# Recognizing a mixed polar and aromatic surface on IalB

The site on the bacterial invasion protein IalB posed a problem of mixed chemistry: a binder had to cover exposed aromatic and aliphatic side chains while accommodating the charged and polar groups around them.

Target sequence: MIKKLLNSITLLLLFSFTAVNAEELKQIGKYKDWQTMVLVEPTGTVCFAQSSPVLQAPKSNKRDARLFVTFRPGEKITDEISASPGYEFNQNNSVTATSGKNKIKFDIVQQGFAWIADNKIEKKMVNVMKKGSRIMITGYNQKGSQTIDHYSLLGFTKAYNAAKTACS

Starting minibinder, 64 residues: MKLILSFRHRDYDVTVYEYDSGDDVILYAIFFRSDGERFGFKFRRDLSVDELREKLERYVDAIE

Structure prediction before any mutation:
Amino acid sequence: MIKKLLNSITLLLLFSFTAVNAEELKQIGKYKDWQTMVLVEPTGTVCFAQSSPVLQAPKSNKRDARLFVTFRPGEKITDEISASPGYEFNQNNSVTATSGKNKIKFDIVQQGFAWIADNKIEKKMVNVMKKGSRIMITGYNQKGSQTIDHYSLLGFTKAYNAAKTACS
Amino acid sequence: MKLILSFRHRDYDVTVYEYDSGDDVILYAIFFRSDGERFGFKFRRDLSVDELREKLERYVDAIE
């Protein structure tokens, strides 16, 4: 159980300082297609909502992709949106999120991660995710080939609120 | 966006990128382990580069 949770999340994002072990990362809720996680660190609690894609294109390219919304009060970070596609993004192409008519660009793209720099835009994206049923993350690999990860938004609002409350 | 810190500690290559939004200075740390696993996070700059390196080395020590 604990090892499975470690394998299904960005467990490597946040560990305790003295005893890095699975017991310090806790799933505090599962809300349809979203999980809420808490990691206790010496400098403060980190809380996040996470999901895996329900569909990946092309389907022959299986990857451990994740989408996160994170609260890190010890670092004064709220609504940190990050995407990991399971490969290193091509810097010459945009990384974008699309939900219905909404399209938001990730403007910090480094190695295997994409972030939104402006917290106001992060909040807008959270609101889009609360109202939508799905969100697609589009990126490009080092050979210039496109991938699209489809995330369900079923359960996002409950998972997000649980994470926000746990770190408030 | 600029690279402000790059070092290897234990089994990790650690890189830190700085983004100055005008209102705030945000750092993005990426940890790349030799077996291909990686993670990254966002934080505000509140330390000198030397102090930041020490903080991130301690983080690696805690997760090794």

All structures and changes in binding described here were computed, and none was measured in the laboratory.

At the start, binder Tyr19, Tyr28 and Ile30 together covered target Ile108, Phe113, Trp115 and Ala117. Binder Lys42 and Lys55 formed salt bridges with target Glu122 and Glu75, respectively. Each candidate was made from, and compared with, the best design so far, called the incumbent.

## 1. G40Y/F43Y/A62L

With G40Y/F43Y/A62L, predicted affinity fell sharply. In the binder's fourth strand, Gly40 had grazed target Phe113 and Trp115, and Phe43 had rested against target Glu75; helical Ala62 had no steady partner. The candidate could not be placed reliably. A tyrosine replacing glycine may have crowded the target's rings, though that change was not isolated.

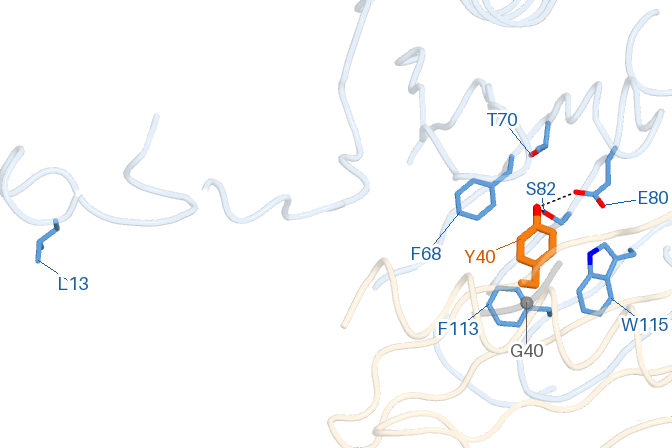
G40Y is shown near target Glu80, Phe113 and Trp115, with the old side chain gray, the new one orange and target residues blue. These views use one predicted model apiece and draw its polar contacts as dashes; the text goes by what most predictions agree on, which may be fewer bonds.

## 2. R38V/K55E

The R38V/K55E candidate ranked lower than the starting design. Binder Arg38, in the fourth strand, had lain against target Phe113, and helical Lys55 had paired with target Glu75. No dependable binding geometry emerged, but reversing the lysine's charge plausibly turned an attraction into a repulsion.

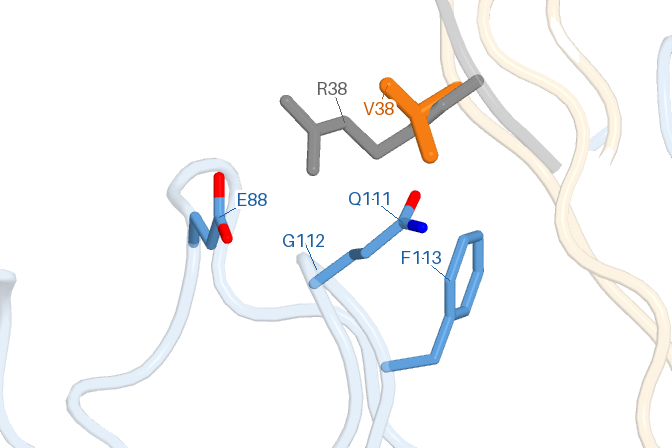
R38V, overlaid on the earlier pose, appears with target Glu88, Gln111, Gly112 and Phe113.

## 3. R44A/Y59R

The calculation disfavored R44A/Y59R. Alanine removed the fourth-strand side chain that had hydrogen-bonded to the backbone of target Lys76, while arginine replaced a helical tyrosine that only brushed target Glu41. The new complex was too uncertain to show which change mattered.

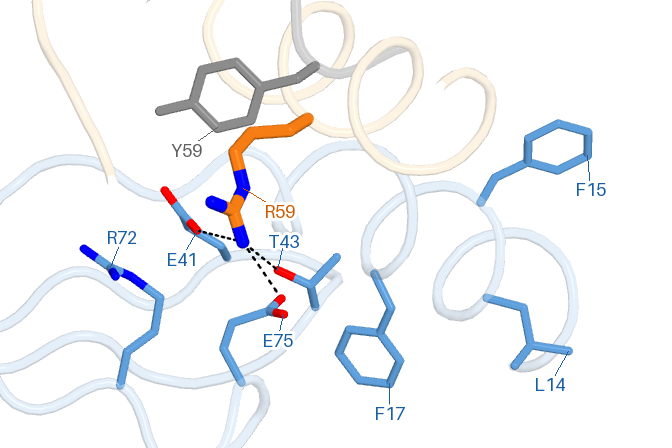
Y59R is shown with target Glu41, Thr43, Arg72 and Glu75.

## 4. S21T/I26L

Computed binding went up with S21T/I26L. Neither binder position had held a steady contact before. Now Leu26, in the third strand, settled against target Ala117, and loop residue Thr21 lightly touched it. Binder Lys42 also gained a hydrogen bond to that alanine's backbone. Leucine branches farther from the main chain than isoleucine does, which may have helped it reach the small methyl group. Both mutations were carried forward.

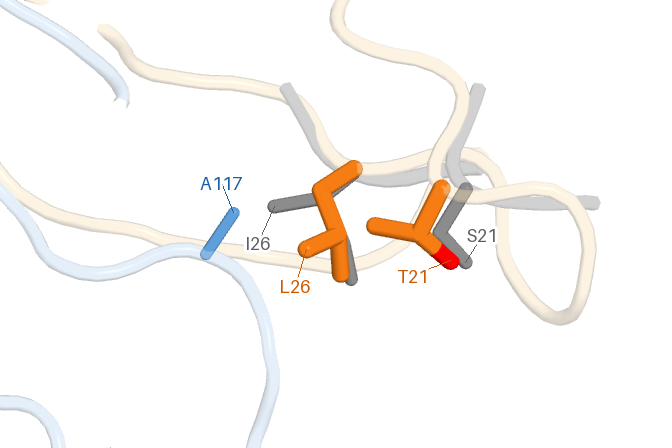
I26L and S21T are shown beside target Ala117.

## 5. R38Y/F43R

R38Y/F43R came out far behind the new incumbent in the prediction. Binder Arg38 had been hydrogen-bonded to the backbone of target Gln111 while lying on Phe113, and binder Phe43 had met target Glu75. An arginine near that glutamate might seem complementary, yet no credible pose resulted. Opposite charges generally pay only when their geometry compensates for the water they shed.

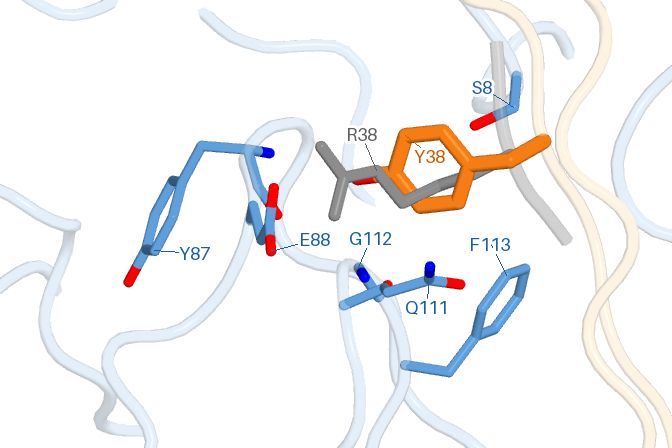
R38Y appears among target Glu88, Gln111, Gly112 and Phe113.

## 6. Y28H/R38Q

Predicted affinity dropped steeply for Y28H/R38Q. Binder Tyr28, in the third strand, had covered target Ile108 and Trp115, for which histidine offered a smaller, more polar ring. Glutamine shortened and neutralized the side chain that had reached target Gln111 and Phe113. Poorer coverage of this patch was a reasonable inference, although the candidate's placement was unresolved.

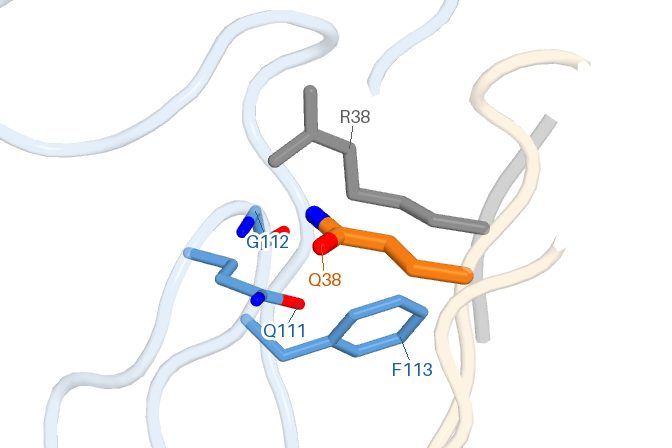
R38Q is drawn with target Gln111, Gly112 and Phe113.

## 7. F39M/K42Q

The fourth-strand pair F39M/K42Q was strongly disfavored by the calculation. Binder Phe39 had only skimmed target Phe113. Binder Lys42, however, had lain against target Ile77 and Glu80, hydrogen-bonded with Glu80 and Ala117, and paired with Glu122. Neutral glutamine cannot form a salt bridge, making it the likelier cause, though there was no trustworthy pose to inspect.

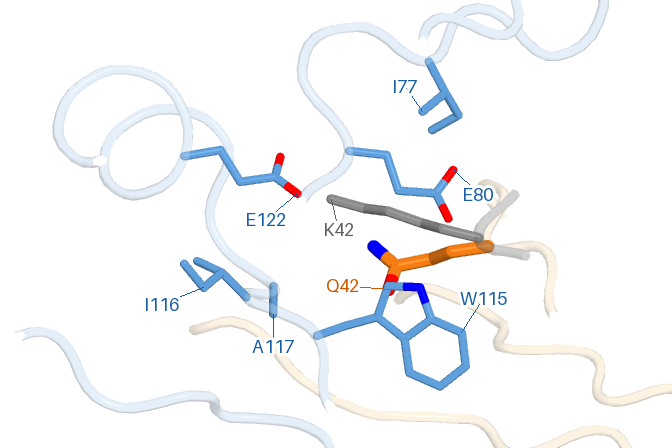
K42Q, overlaid on the earlier pose, is shown with target Ile77, Glu80, Ala117 and Glu122.

## 8. R38S/G40L

Combining R38S/G40L sent computed binding far down. Serine was probably too short to maintain binder Arg38's contacts with target Gln111 and Phe113. Leucine added bulk where binder Gly40 had sat close to target Arg72, Glu80, Phe113 and Trp115. As with the earlier tyrosine, no convincing complex formed, suggesting little room for a large side chain there.

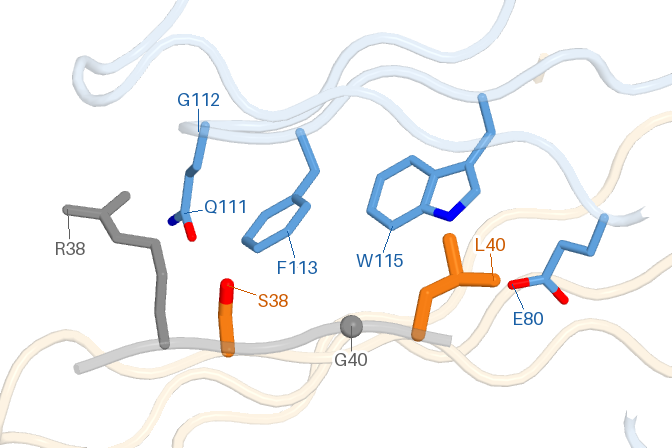
R38S and G40L appear with target Glu80, Gln111, Phe113 and Trp115.

## 9. I30V/K42R

The I30V/K42R candidate ranked much lower. In the binder's third strand, Val30 still met target Phe113 and Trp115 but no longer reached Gln110 or Gln111. Binder Arg42 kept the salt bridge, while its hydrogen bond moved from the backbone of target Ala117 to Ile116. Binder Tyr17 lost its bond to target Gln110, binder Leu26 left target Ala117, and binder Asp46 approached the like-charged target Glu75. Two conservative mutations had apparently disturbed the fit well beyond their own positions.

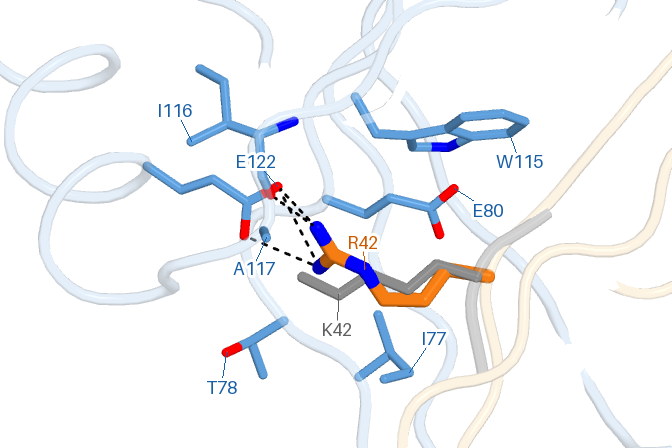
K42R is shown with target Ile77, Glu80, Ile116, Ala117 and Glu122.

## 10. Y19F/I63L

Predicted affinity fell with Y19F/I63L. Binder Phe19, in the second strand, retained the tyrosine's packing against target Ile108 and Ala117. In the helix, Leu63 exchanged a glancing contact with target Glu23 for packing against target Leu39. These contacts did not explain the decline.

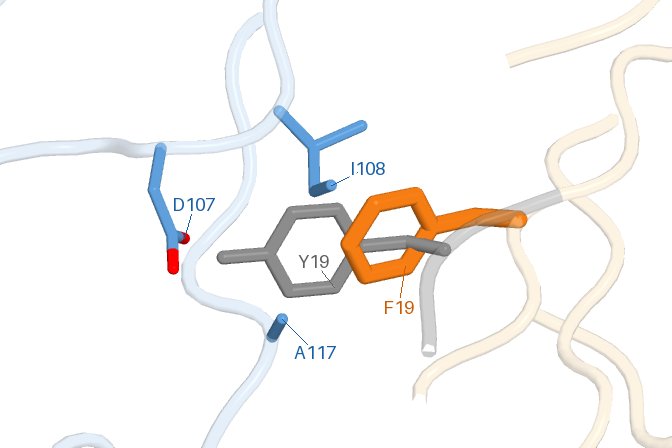
Y19F is drawn beside target Asp107, Ile108 and Ala117.

## 11. F43L/R44Y

F43L/R44Y came out ahead in the prediction. Binder Leu43 preserved the contact with target Glu75. Next door, Tyr44 gave up arginine's hydrogen bond to the backbone of target Lys76, but lay against both Lys76 and Ile77, where arginine had packed only against Ile77. A neutral ring may have suited their hydrocarbon portions while removing a positive charge near the lysine. This candidate became the incumbent.

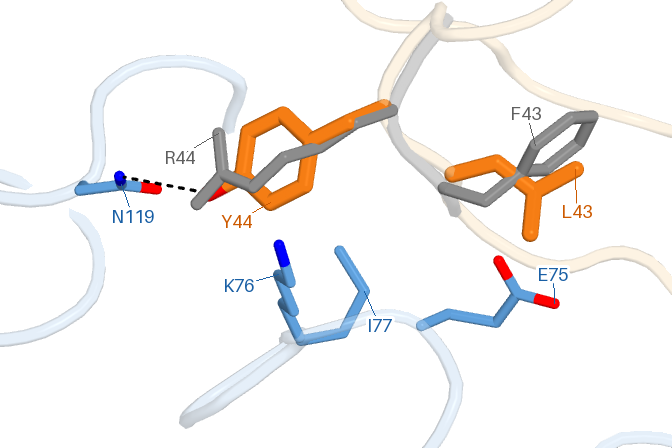
R44Y and F43L appear with target Glu75, Lys76, Ile77 and Asn119.

## 12. F39I/L43I

A large fall in computed binding followed F39I/L43I. Binder Phe39 had made marginal contact with target Phe113, and binder Leu43 had rested on target Glu75. Both replacements introduced branching next to the fourth strand's backbone. That shape may have fitted poorly, but the model found no reliable arrangement to support the idea.

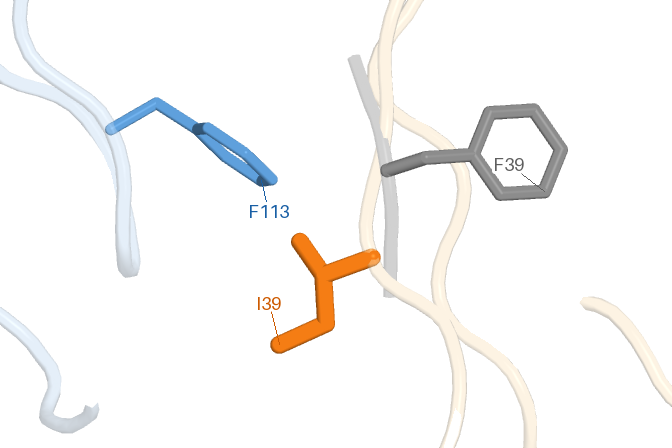
F39I, overlaid on the earlier pose, is shown with target Phe113.

## 13. H9Y/G36E/E37S

The calculation favored H9Y/G36E/E37S. None of these binder positions had engaged the target steadily. In the fourth strand, Ser37 now hydrogen-bonded to target Glu88 and the backbone of Gly112, and nestled against Gly112 and Phe113. Binder Glu36 only brushed target Glu88, and first-strand Tyr9 remained without a partner.

Elsewhere, binder Phe32, Arg58 and Tyr59 gained contacts with target Glu88, Pro42 and Thr43, respectively. Binder Arg38 lost a salt bridge to target Glu88 and its packing against Phe113, and binder Tyr17 lost its bond to target Gln110. Replacing a carboxylate with a small hydroxyl beside an acidic loop seemed the best explanation, though serine was never tested alone. All three mutations were kept.

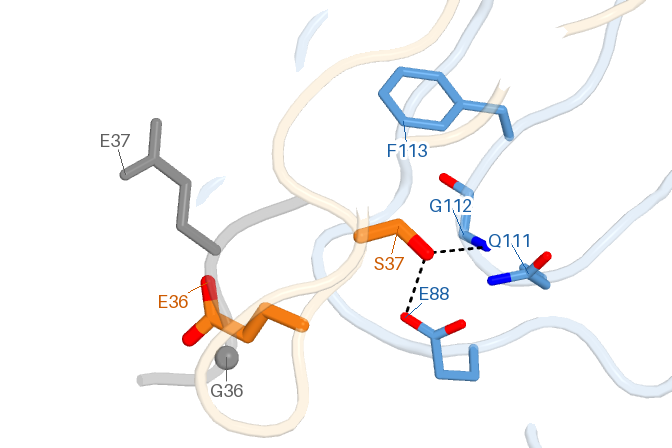
E37S and G36E, with the old binder overlaid on the new pose, appear beside target Glu88, Gly112 and Phe113.

## 14. Y28W/Y59R

Y28W/Y59R ranked far below the incumbent. Binder Trp28 added target Ala117 to its contacts. Helical Arg59 formed a salt bridge with target Glu41 but surrendered tyrosine's packing against Pro42 and hydrogen bonds to Thr43 and Glu75. Binder Leu26 lost target Ala117, and binder Phe32 and Ser37 lost contacts with target Glu88. The new interactions apparently did not repay those they displaced.

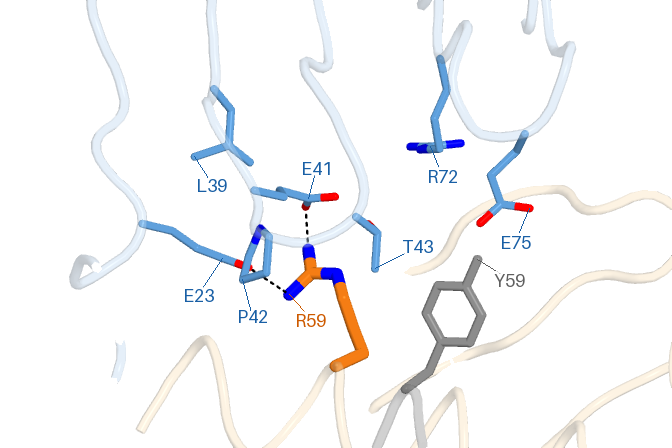
Y59R is shown among target Glu41, Pro42, Thr43 and Glu75.

## 15. I30F/S37R

With I30F/S37R, predicted affinity fell substantially. Binder Phe30 met the same target residues as isoleucine had, but Arg37 kept none of serine's interactions. Binder Phe32 also left target Glu88, and binder Arg58 and Tyr59 left target Pro42. The contacts pointed to the lost serine network, although the larger ring could have contributed.

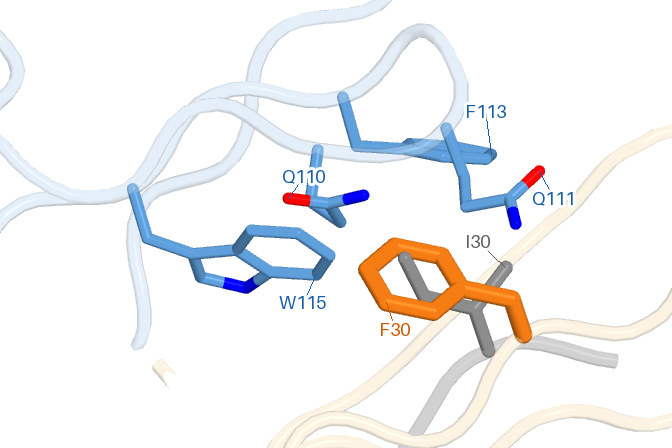
I30F appears with target Gln110, Gln111, Phe113 and Trp115.

## 16. I30V/S37R

The I30V/S37R candidate came out behind in the prediction. Binder Val30 lost target Gln110 and Trp115. Binder Arg37 found new partners in target Asp64 and Ser84, including a salt bridge to the former, but abandoned Glu88, Gly112 and Phe113. Since the previous candidate shared Arg37 and fell further, valine appeared better tolerated than phenylalanine in that background.

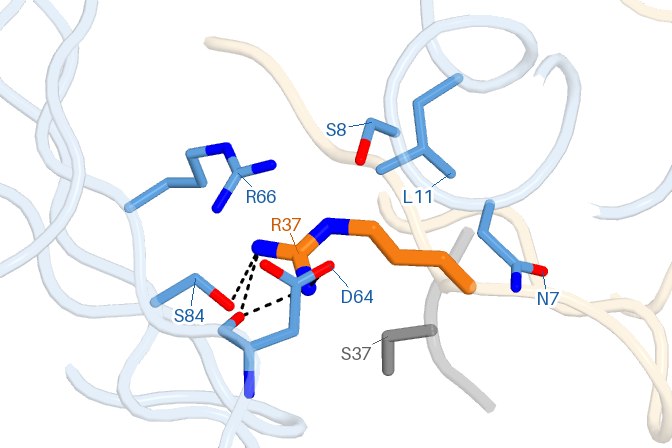
S37R, with the old binder overlaid on the new pose, is shown near target Asp64, Arg66 and Ser84.

## 17. Y19M/Y59L

Computed binding went down sharply for Y19M/Y59L. Binder Met19 held target Ile108 but lost Ala117, and binder Leu59 retained only target Glu41. Binder Leu26 and Ala62 lost target Ala117 and Pro42, respectively, while binder Asp46 drew near target Glu75. The replacements presumably lacked the breadth of the rings, and leucine had no hydroxyl for hydrogen bonding.

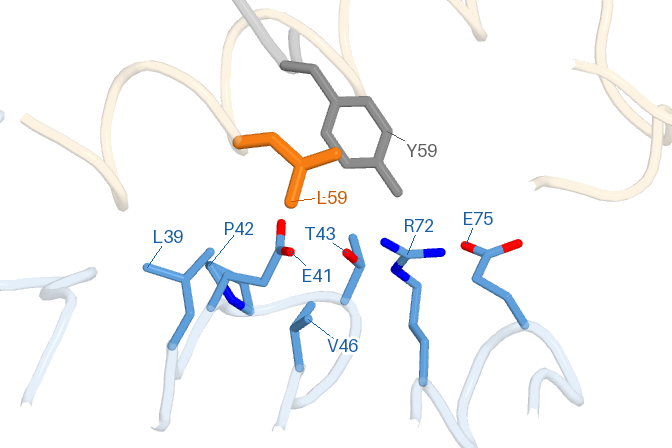
Y59L is drawn with target Glu41, Pro42, Thr43 and Glu75.

## 18. L43R/R58Y

L43R/R58Y was heavily disfavored by the calculation. Binder Leu43 had lain against target Glu75, and helical Arg58 against target Pro42; the candidate had no well-defined pose. Both candidates with arginine at binder position 43 thus fared badly, suggesting that the position served nonpolar packing despite its acidic neighbor, although each carried another mutation.

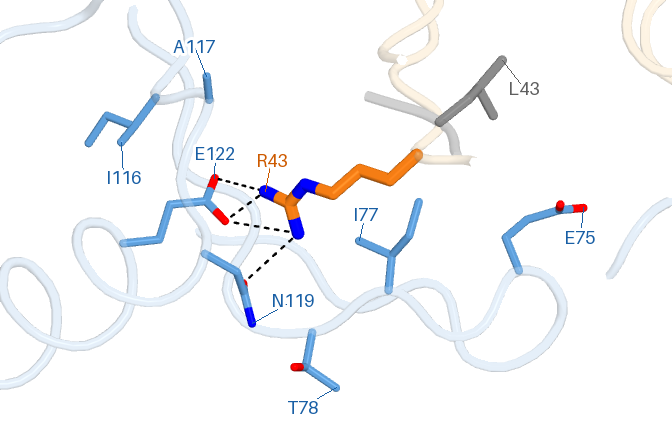
L43R appears with target Glu75, Ile77, Asn119 and Glu122.

## The resulting design and the preferences of the site

Candidate 13 was the best overall, ranking far above the start in predicted binding. It carried H9Y/S21T/I26L/G36E/E37S/F43L/R44Y.

Final sequence: MKLILSFRYRDYDVTVYEYDTGDDVLLYAIFFRSDESRFGFKLYRDLSVDELREKLERYVDAIE

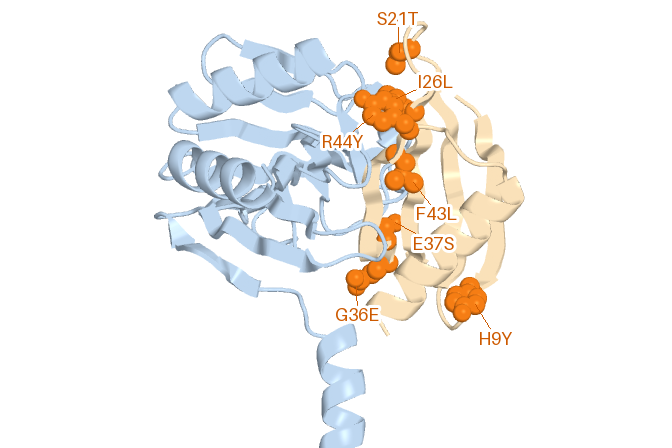
The final complex is shown with the target pale blue, the binder pale orange and the side chains that differ from the start as orange spheres.

Because mutations came in groups, preferences at single positions remained inferences. Over the target's Ile108, Phe113, Trp115 and Ala117, the predictions favored a closely sized cover of binder Tyr19, Leu26, Tyr28 and Ile30, with glycine leaving room at position 40. Around it, they favored a small hydroxyl at binder position 37 for target Glu88 and Gly112, and lysines at binder positions 42 and 55 for target Glu122 and Glu75. Along target Glu75 to Ile77, they preferred leucine at binder position 43 and an aromatic ring at 44. Binder Tyr59 supplied both a ring for target Pro42 and hydrogen bonds for target Thr43 and Glu75.

The predictions argued against bulk at binder position 40, arginine at 37, 43 or 59, resizing at 28 or 30, and replacing either lysine. Every candidate that replaced binder Arg38 also ranked lower, although that residue had no steady contact in the final complex. On this surface, a new salt bridge was a poor predicted trade when it came at the expense of close packing and established hydrogen bonds.